# Fitting a minibinder to a Chloroflexota PHP domain

The starting design is a 63-residue minibinder that lays its first two helices against a PHP domain-containing protein from a Chloroflexota bacterium. All structures and binding effects described here are predicted by computation, not measured in a laboratory.

Target sequence: MLIDLHVHSCYSKDSLSRPKELIAWMQRRGLDRIAITDHDAIEGALQAARLAPEAIIVGEEIRTLCGEIIGLFLREFVPPGRTPEETIADIHAQEGLVYVPHPMDRLRGSTLSPRALARVASEIDIVEAYNSRVMRPQCNRAARGWAEERGLPLGAGSDAHRARDIGLATVEVPEFIDAQGLLHALKYGRIRGRLTGPCGRLSALRARIAKRAAGVGEEQAR

Starting binder: MTLREFFKEIFELARKHKIDDDDKKELYNIYMFVKENNLFDLDDNYSDFGDDDFDFDDFFDFR

Structure prediction before any mutation:
Amino acid sequence: MLIDLHVHSCYSKDSLSRPKELIAWMQRRGLDRIAITDHDAIEGALQAARLAPEAIIVGEEIRTLCGEIIGLFLREFVPPGRTPEETIADIHAQEGLVYVPHPMDRLRGSTLSPRALARVASEIDIVEAYNSRVMRPQCNRAARGWAEERGLPLGAGSDAHRARDIGLATVEVPEFIDAQGLLHALKYGRIRGRLTGPCGRLSALRARIAKRAAGVGEEQAR
Amino acid sequence: MTLREFFKEIFELARKHKIDDDDKKELYNIYMFVKENNLFDLDDNYSDFGDDDFDFDDFFDFR
């Protein structure tokens, strides 16, 4: 199976991609599954999962007091603005997986702090060893090295904020169905990726500015 | 779209809509990365030297 574990929809403030559009682009890219991991929102992932239940992993990129953590295989919204430990507990309580995005990207203010990362390391299920939106390739190499030193499973995600960018980072894995199946399958995972370069970051920034200027309330209904 | 065209569009939006400090920091970080790696120096330097209406360095000096 070819999978992308980090994707944003228009339910994120910095993306315009509709859930239906993401599903169409999955078919174009030959992706078997994507995780929709919107900022502090689960509705985009749930909408997409109703349209394509075998193709969509329901996720959330959750702001903690110390940076962002992704939950995968969620059934329920996880509230933002709490400690990493509280957030992880809520993910695990619903049998979700803790996925740490771009852990070595210091240019992002949203990256989990080094102290918090070290403190919760034993509770991490998957490390994002490749993120297509890092500006410097060494951030991906460092993330991979950090995970390998600890024997942690390696994930990959495009961090796509444009539908056309899904699948820029992928993991090729054996067939899986559920969260535990994914963890097992990642032992045999093969990561491939390309960086978006500055254009990927600029596109998300443009979307955020445009949505804020428009008063933003109605796009969340999609 | 070229990087120069993309920056021009975003700087115009930023001036029109009065962006917050987090957006300014993101824009600055991307701009400095592009500048430090000479990504503007590709094809755009020959066509844009006399035609470029926007001084990207000037935008950040007025922050």

The binder's Phe6, Phe7, Ile10, Ile19, Leu27 and Ile30 cover a hydrophobic strip formed by the target's Pro198, Leu202, Leu205 and Ile209. Alongside it, the binder's Glu9, Asp20, Asp23 and Glu26 pair with target arginines. Each mutant is made from, and compared with, the best design so far, called the incumbent. Replacements are always in the binder, and residues numbered above 100 belong to the target.

## Mutant 1

Asp20→Pro is predicted to be tolerated, without displacing the incumbent. This loop position trades its salt bridge with the target's Arg212 for packing against the same residue. The binder shifts, and new salt bridges from Glu26 to Arg208 and Asp44 to Arg162 may compensate.

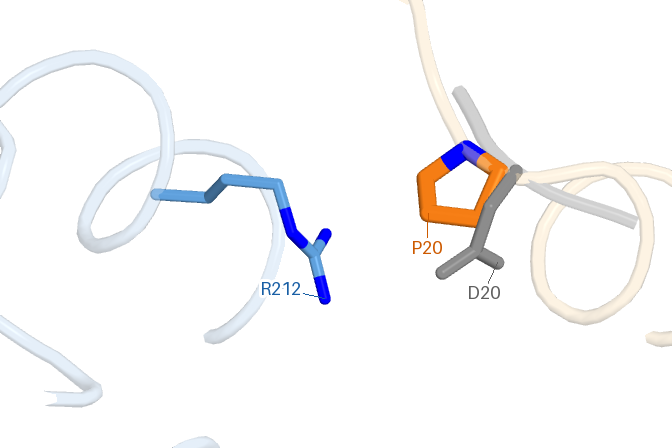
Asp20→Pro beside Arg212, with the old side chain gray, the new one orange and target residues blue. Here and below, any dashes link polar atoms that lie close in one sampled model; a bond that most other predictions lack is treated as absent in the text.

## Mutant 2

Leu13→Lys + Lys18→Ile + Leu39→Tyr is expected to hurt. Positions 13 and 18 only graze the target, before and after. Tyr39 rests on Pro198 as leucine did, but Ile30 loses its contact there. Crowding by the ring is possible, though no replacement is tested alone.

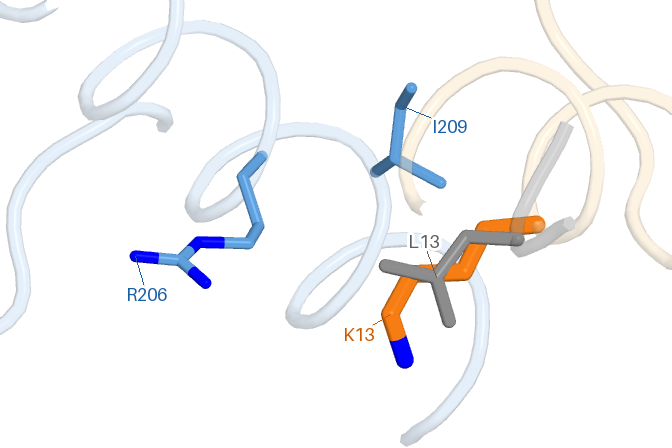
Leu13→Lys with the target's Arg206 and Ile209.

## Mutant 3

Leu13→Val + Asp23→Tyr + Phe33→Tyr is predicted to bind far worse. No reliable bound arrangement emerges, so the new contacts are unknown. In helix 2, tyrosine cannot reproduce Asp23's salt bridges to Arg208 and Arg212 and adds considerable bulk, but the other replacements may also contribute.

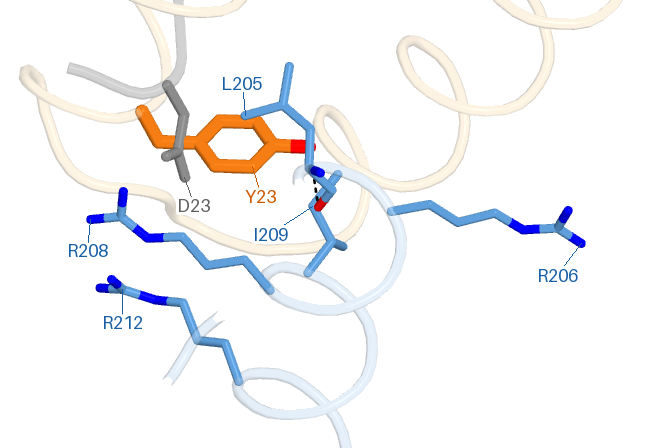
Asp23→Tyr with the target's Leu205, Arg206, Arg208, Ile209 and Arg212.

## Mutant 4

Val34→Glu is predicted to be damaging. The helix 2 side chain still meets the target's Pro198, but Ile30 and Leu39 both lose hold of that ring. A longer, charged group probably fits poorly within this nonpolar cluster.

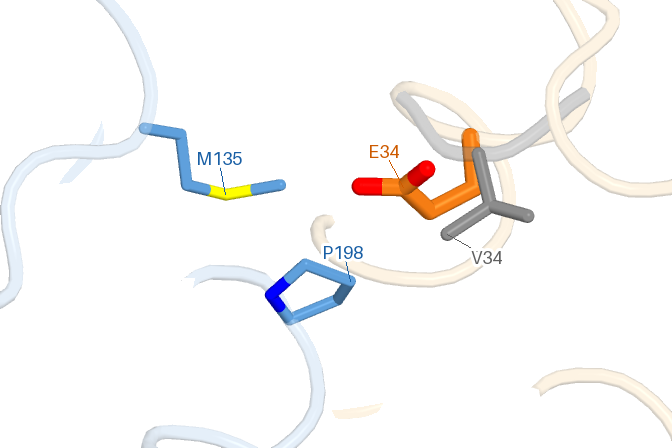
Val34→Glu with the target's Met135 and Pro198.

## Mutant 5

With Ile19→Tyr, the binder is predicted to bind worse. Isoleucine packs from the loop onto the target's Ile209, whereas tyrosine only brushes Ile209 and Arg212. Although Ile10 gains contact with Leu205, the aromatic ring seems a poor substitute for a snug aliphatic fit.

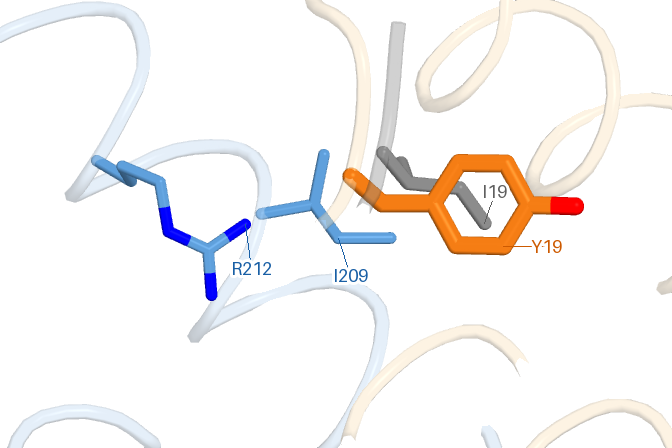
Ile19→Tyr beside the target's Ile209 and Arg212.

## Mutant 6

Asp20→Glu + Leu27→Val + Phe33→Arg is expected to hurt severely. Glu20 touches Arg212 without a salt bridge, while Val27 stays on Leu205. Arg33 abandons phenylalanine's seat on Met135 and Arg136, perhaps repelled by the latter. The binder moves, and both Glu26 and Ile30 disengage from Arg201. No single cause is isolated.

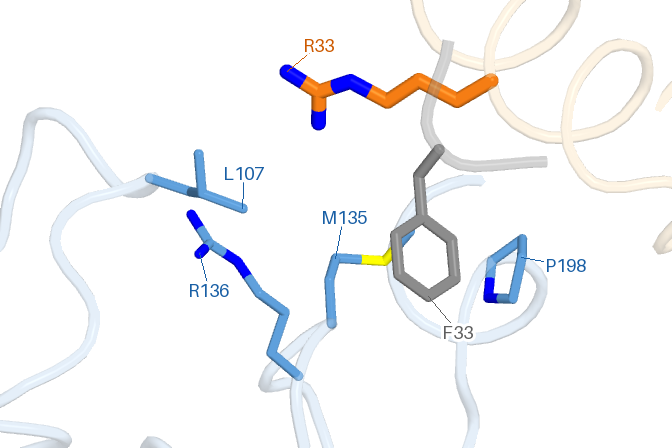
Phe33→Arg with the target's Leu107, Met135, Arg136 and Pro198.

## Mutant 7

Phe7→Met + Asn29→Ala + Ile30→Arg is predicted to be highly damaging. Met7 scarcely reaches Leu202, on which phenylalanine packed, and Ala29 gives up a faint contact with Leu107. Arg30 keeps Leu202 but loses Pro198 and Arg201 as the binder shifts. Thinner hydrophobic packing and added positive charge near Arg201 are both plausible costs.

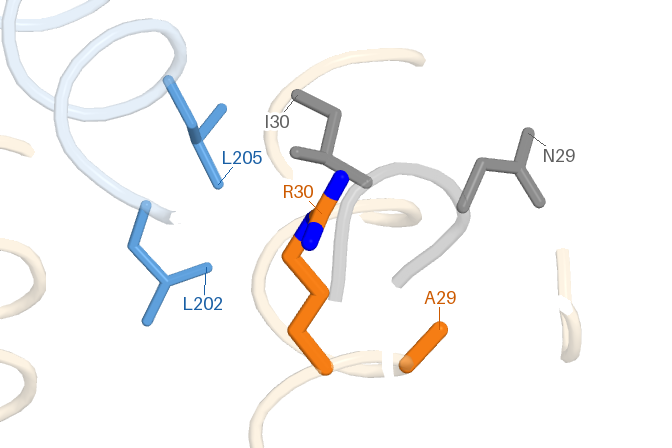
Ile30→Arg + Asn29→Ala with the target's Leu202 and Leu205, the old binder superimposed on the new pose.

## Mutant 8

Asp23→Ser is expected to make little difference, and the incumbent stays. Serine forfeits the salt bridges to Arg208 and Arg212 and only skims Leu205. The binder's Asp20 now pairs with Arg208, suggesting that neighboring acids can cover for one another.

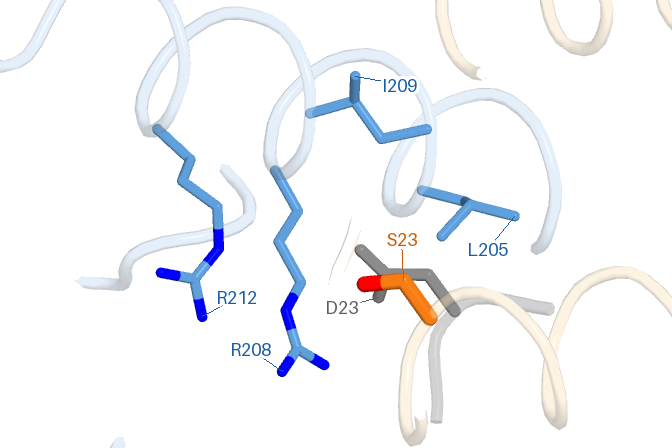
Asp23→Ser with the target's Leu205, Arg208, Ile209 and Arg212.

## Mutant 9

Ile10→Val is predicted to bind better and becomes the incumbent. From helix 1, valine packs on Leu202 and Arg206 just as isoleucine did. The unchanged contacts do not explain the gain, though a side chain one carbon smaller may sit more comfortably.

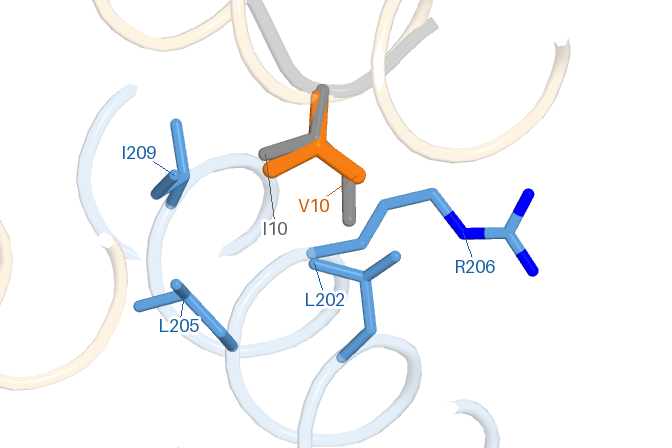
Ile10→Val with the target's Leu202, Leu205, Arg206 and Ile209.

## Mutant 10

Val34→Ser + Asn45→Thr + Asp58→Arg is predicted to be tolerated, but is not kept. Serine retains only a light touch on Pro198, and positions 45 and 58 make no lasting target contact in either form. Set against Glu34, this suggests that position 34 accepts a small polar group more readily than a long charged one.

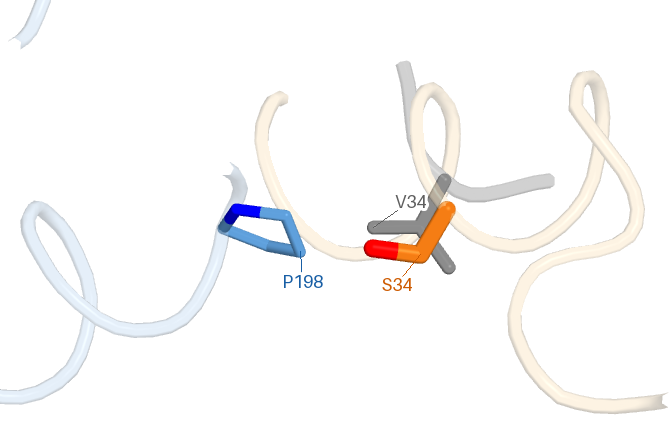
Val34→Ser beside the target's Pro198.

## Mutant 11

Glu9→Asp is expected to be neutral, leaving the incumbent in place. The shorter acid in helix 1 preserves the salt bridge to Arg206, although Phe6 stops packing on that arginine. Charge appears to matter more here than reach.

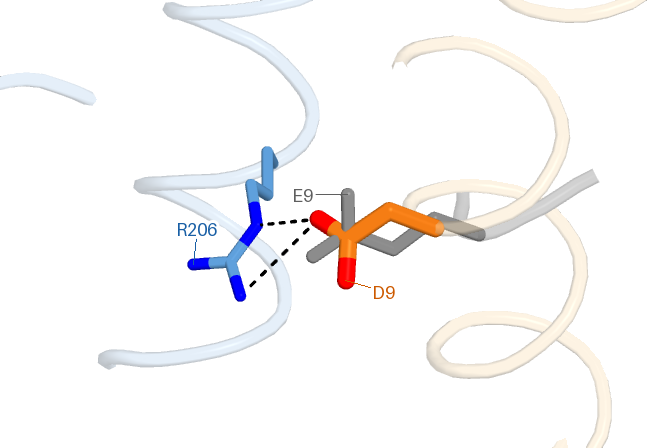
Glu9→Asp beside the target's Arg206.

## Mutant 12

Phe6→Tyr + Phe7→Ile + Val34→Leu is predicted to bind worse. Tyr6 gains a hydrogen bond to Arg162 but leaves Arg206, and Ile7 has little purchase on Leu202. Leu34 holds Pro198 while Ile30 and Leu39 lose it, echoing Glu34. Either crowding there or the missing ring at position 7 could outweigh the new bond.

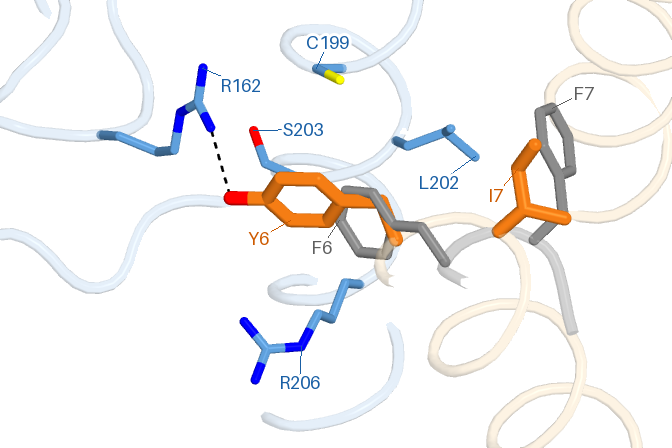
Phe6→Tyr + Phe7→Ile with the target's Arg162, Cys199, Leu202, Ser203 and Arg206.

## Mutant 13

Leu3→Val + Glu12→His + Asp20→Pro is predicted to be advantageous, and this mutant takes over as incumbent. In helix 1, Val3 adds Cys199 to leucine's contact with Pro198, while position 12 stays clear of the target. Pro20 again packs on Arg212, and the binder shifts. Val10 reaches Leu205, Glu26 pairs with Arg208 and Asp44 with Arg162, while Ile30 and Leu39 release Pro198. Pro20 alone was neutral in the starting design, so the credit belongs to the combination.

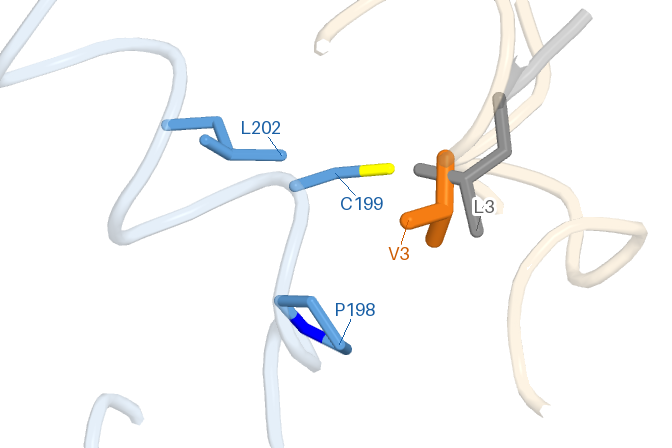
Leu3→Val with the target's Pro198, Cys199 and Leu202.

## Mutant 14

Met1→Gln + Thr2→Ser + His17→Lys is expected to hurt. The first two positions remain marginal. Lys17, in helix 1, keeps Ile209 and hydrogen-bonds to the Ala210 backbone, but loses histidine's packing on Ala213. The binder repositions, and the cost may lie farther off: Tyr46 loses its hydrogen bond to Arg164, and Phe49 leaves Leu195 and Gly197.

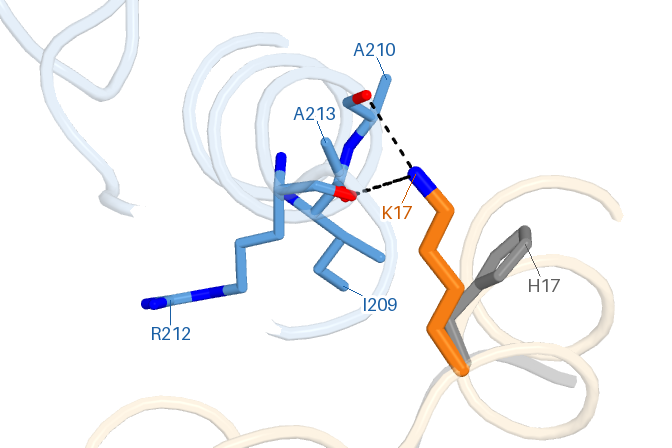
His17→Lys with the target's Ile209, Ala210, Arg212 and Ala213.

## Mutant 15

Asp22→Lys is predicted to be tolerated and is not carried forward. The aspartate in helix 2 has no persistent target partner. Lysine comes near the target's Lys13, but the like charges apparently cost little at this peripheral site.

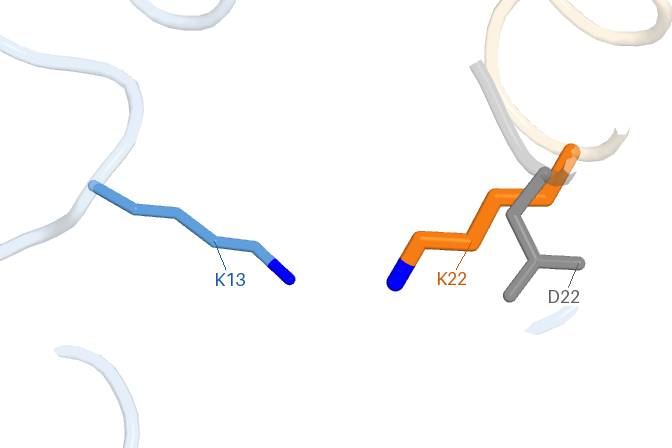
Asp22→Lys near the target's Lys13.

## Mutant 16

Thr2→Asp + Asp23→Glu + Val34→Trp is predicted to be damaging. Asp2 loses a slight contact with Cys199, Glu23 adds a salt bridge to Arg212, and Trp34 packs on Pro198. However, the binder shifts and Asp44 parts from Arg162, Arg164 and Cys199. Bulk at position 34 is a suspect, though these replacements cannot be separated.

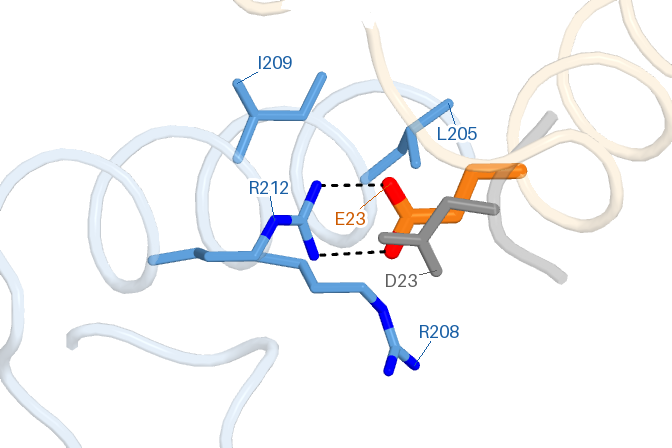
Asp23→Glu with the target's Leu205, Arg208, Ile209 and Arg212.

## Mutant 17

Asn29→Gln is expected to leave binding about the same, so the incumbent stands. Both amides merely graze the target's Leu107 from helix 2, and the extra methylene finds no new partner.

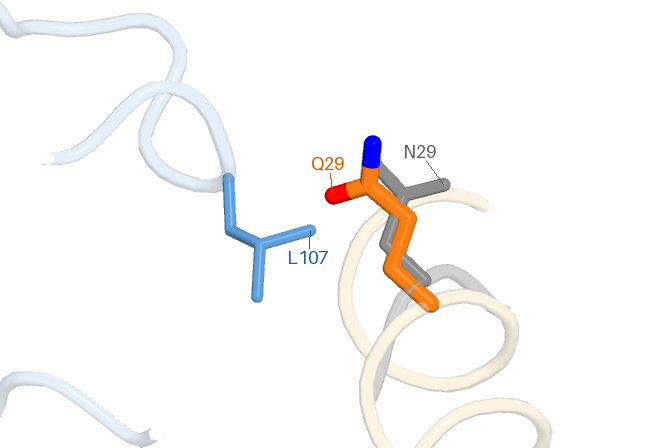
Asn29→Gln beside the target's Leu107.

## What the target asks of a binder

The best design is mutant 13, which carries Leu3→Val + Ile10→Val + Glu12→His + Asp20→Pro. It is predicted to bind better than the start, with a confidently modelled interface.

Final binder: MTVREFFKEVFHLARKHKIPDDDKKELYNIYMFVKENNLFDLDDNYSDFGDDDFDFDDFFDFR

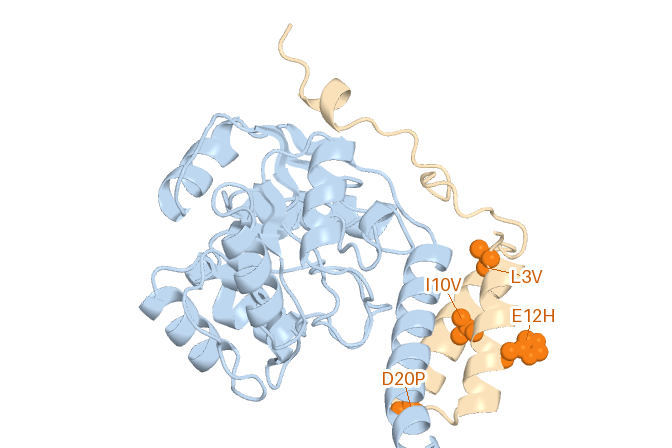
The final complex, with the target pale blue, the binder pale orange and side chains that differ from the start as orange spheres.

The predictions favor close nonpolar packing along the target's strip from Pro198 to Ile209. Binder positions 10 and 19 suit compact aliphatic side chains, valine and isoleucine respectively. Val3, Phe6, Phe7, His17, Leu27 and Ile30 complete this face, and Phe33 covers Met135 and Arg136, although these positions were changed only in combinations.

Around this core, the models favor acids facing arginines: binder position 9 toward Arg206, 23 and 26 toward Arg208, and 44 toward Arg162 and Arg164. Individual salt bridges can be dispensable, as positions 20 and 23 show. The binder's Tyr46, Phe49 and Phe56 extend the final interface, but were never varied.

The predictions argue against tyrosine at binder position 19 and glutamate at 34. More tentatively, they discourage other large side chains at 34, smaller or nonaromatic ones at 7, and arginine at 30 or 33.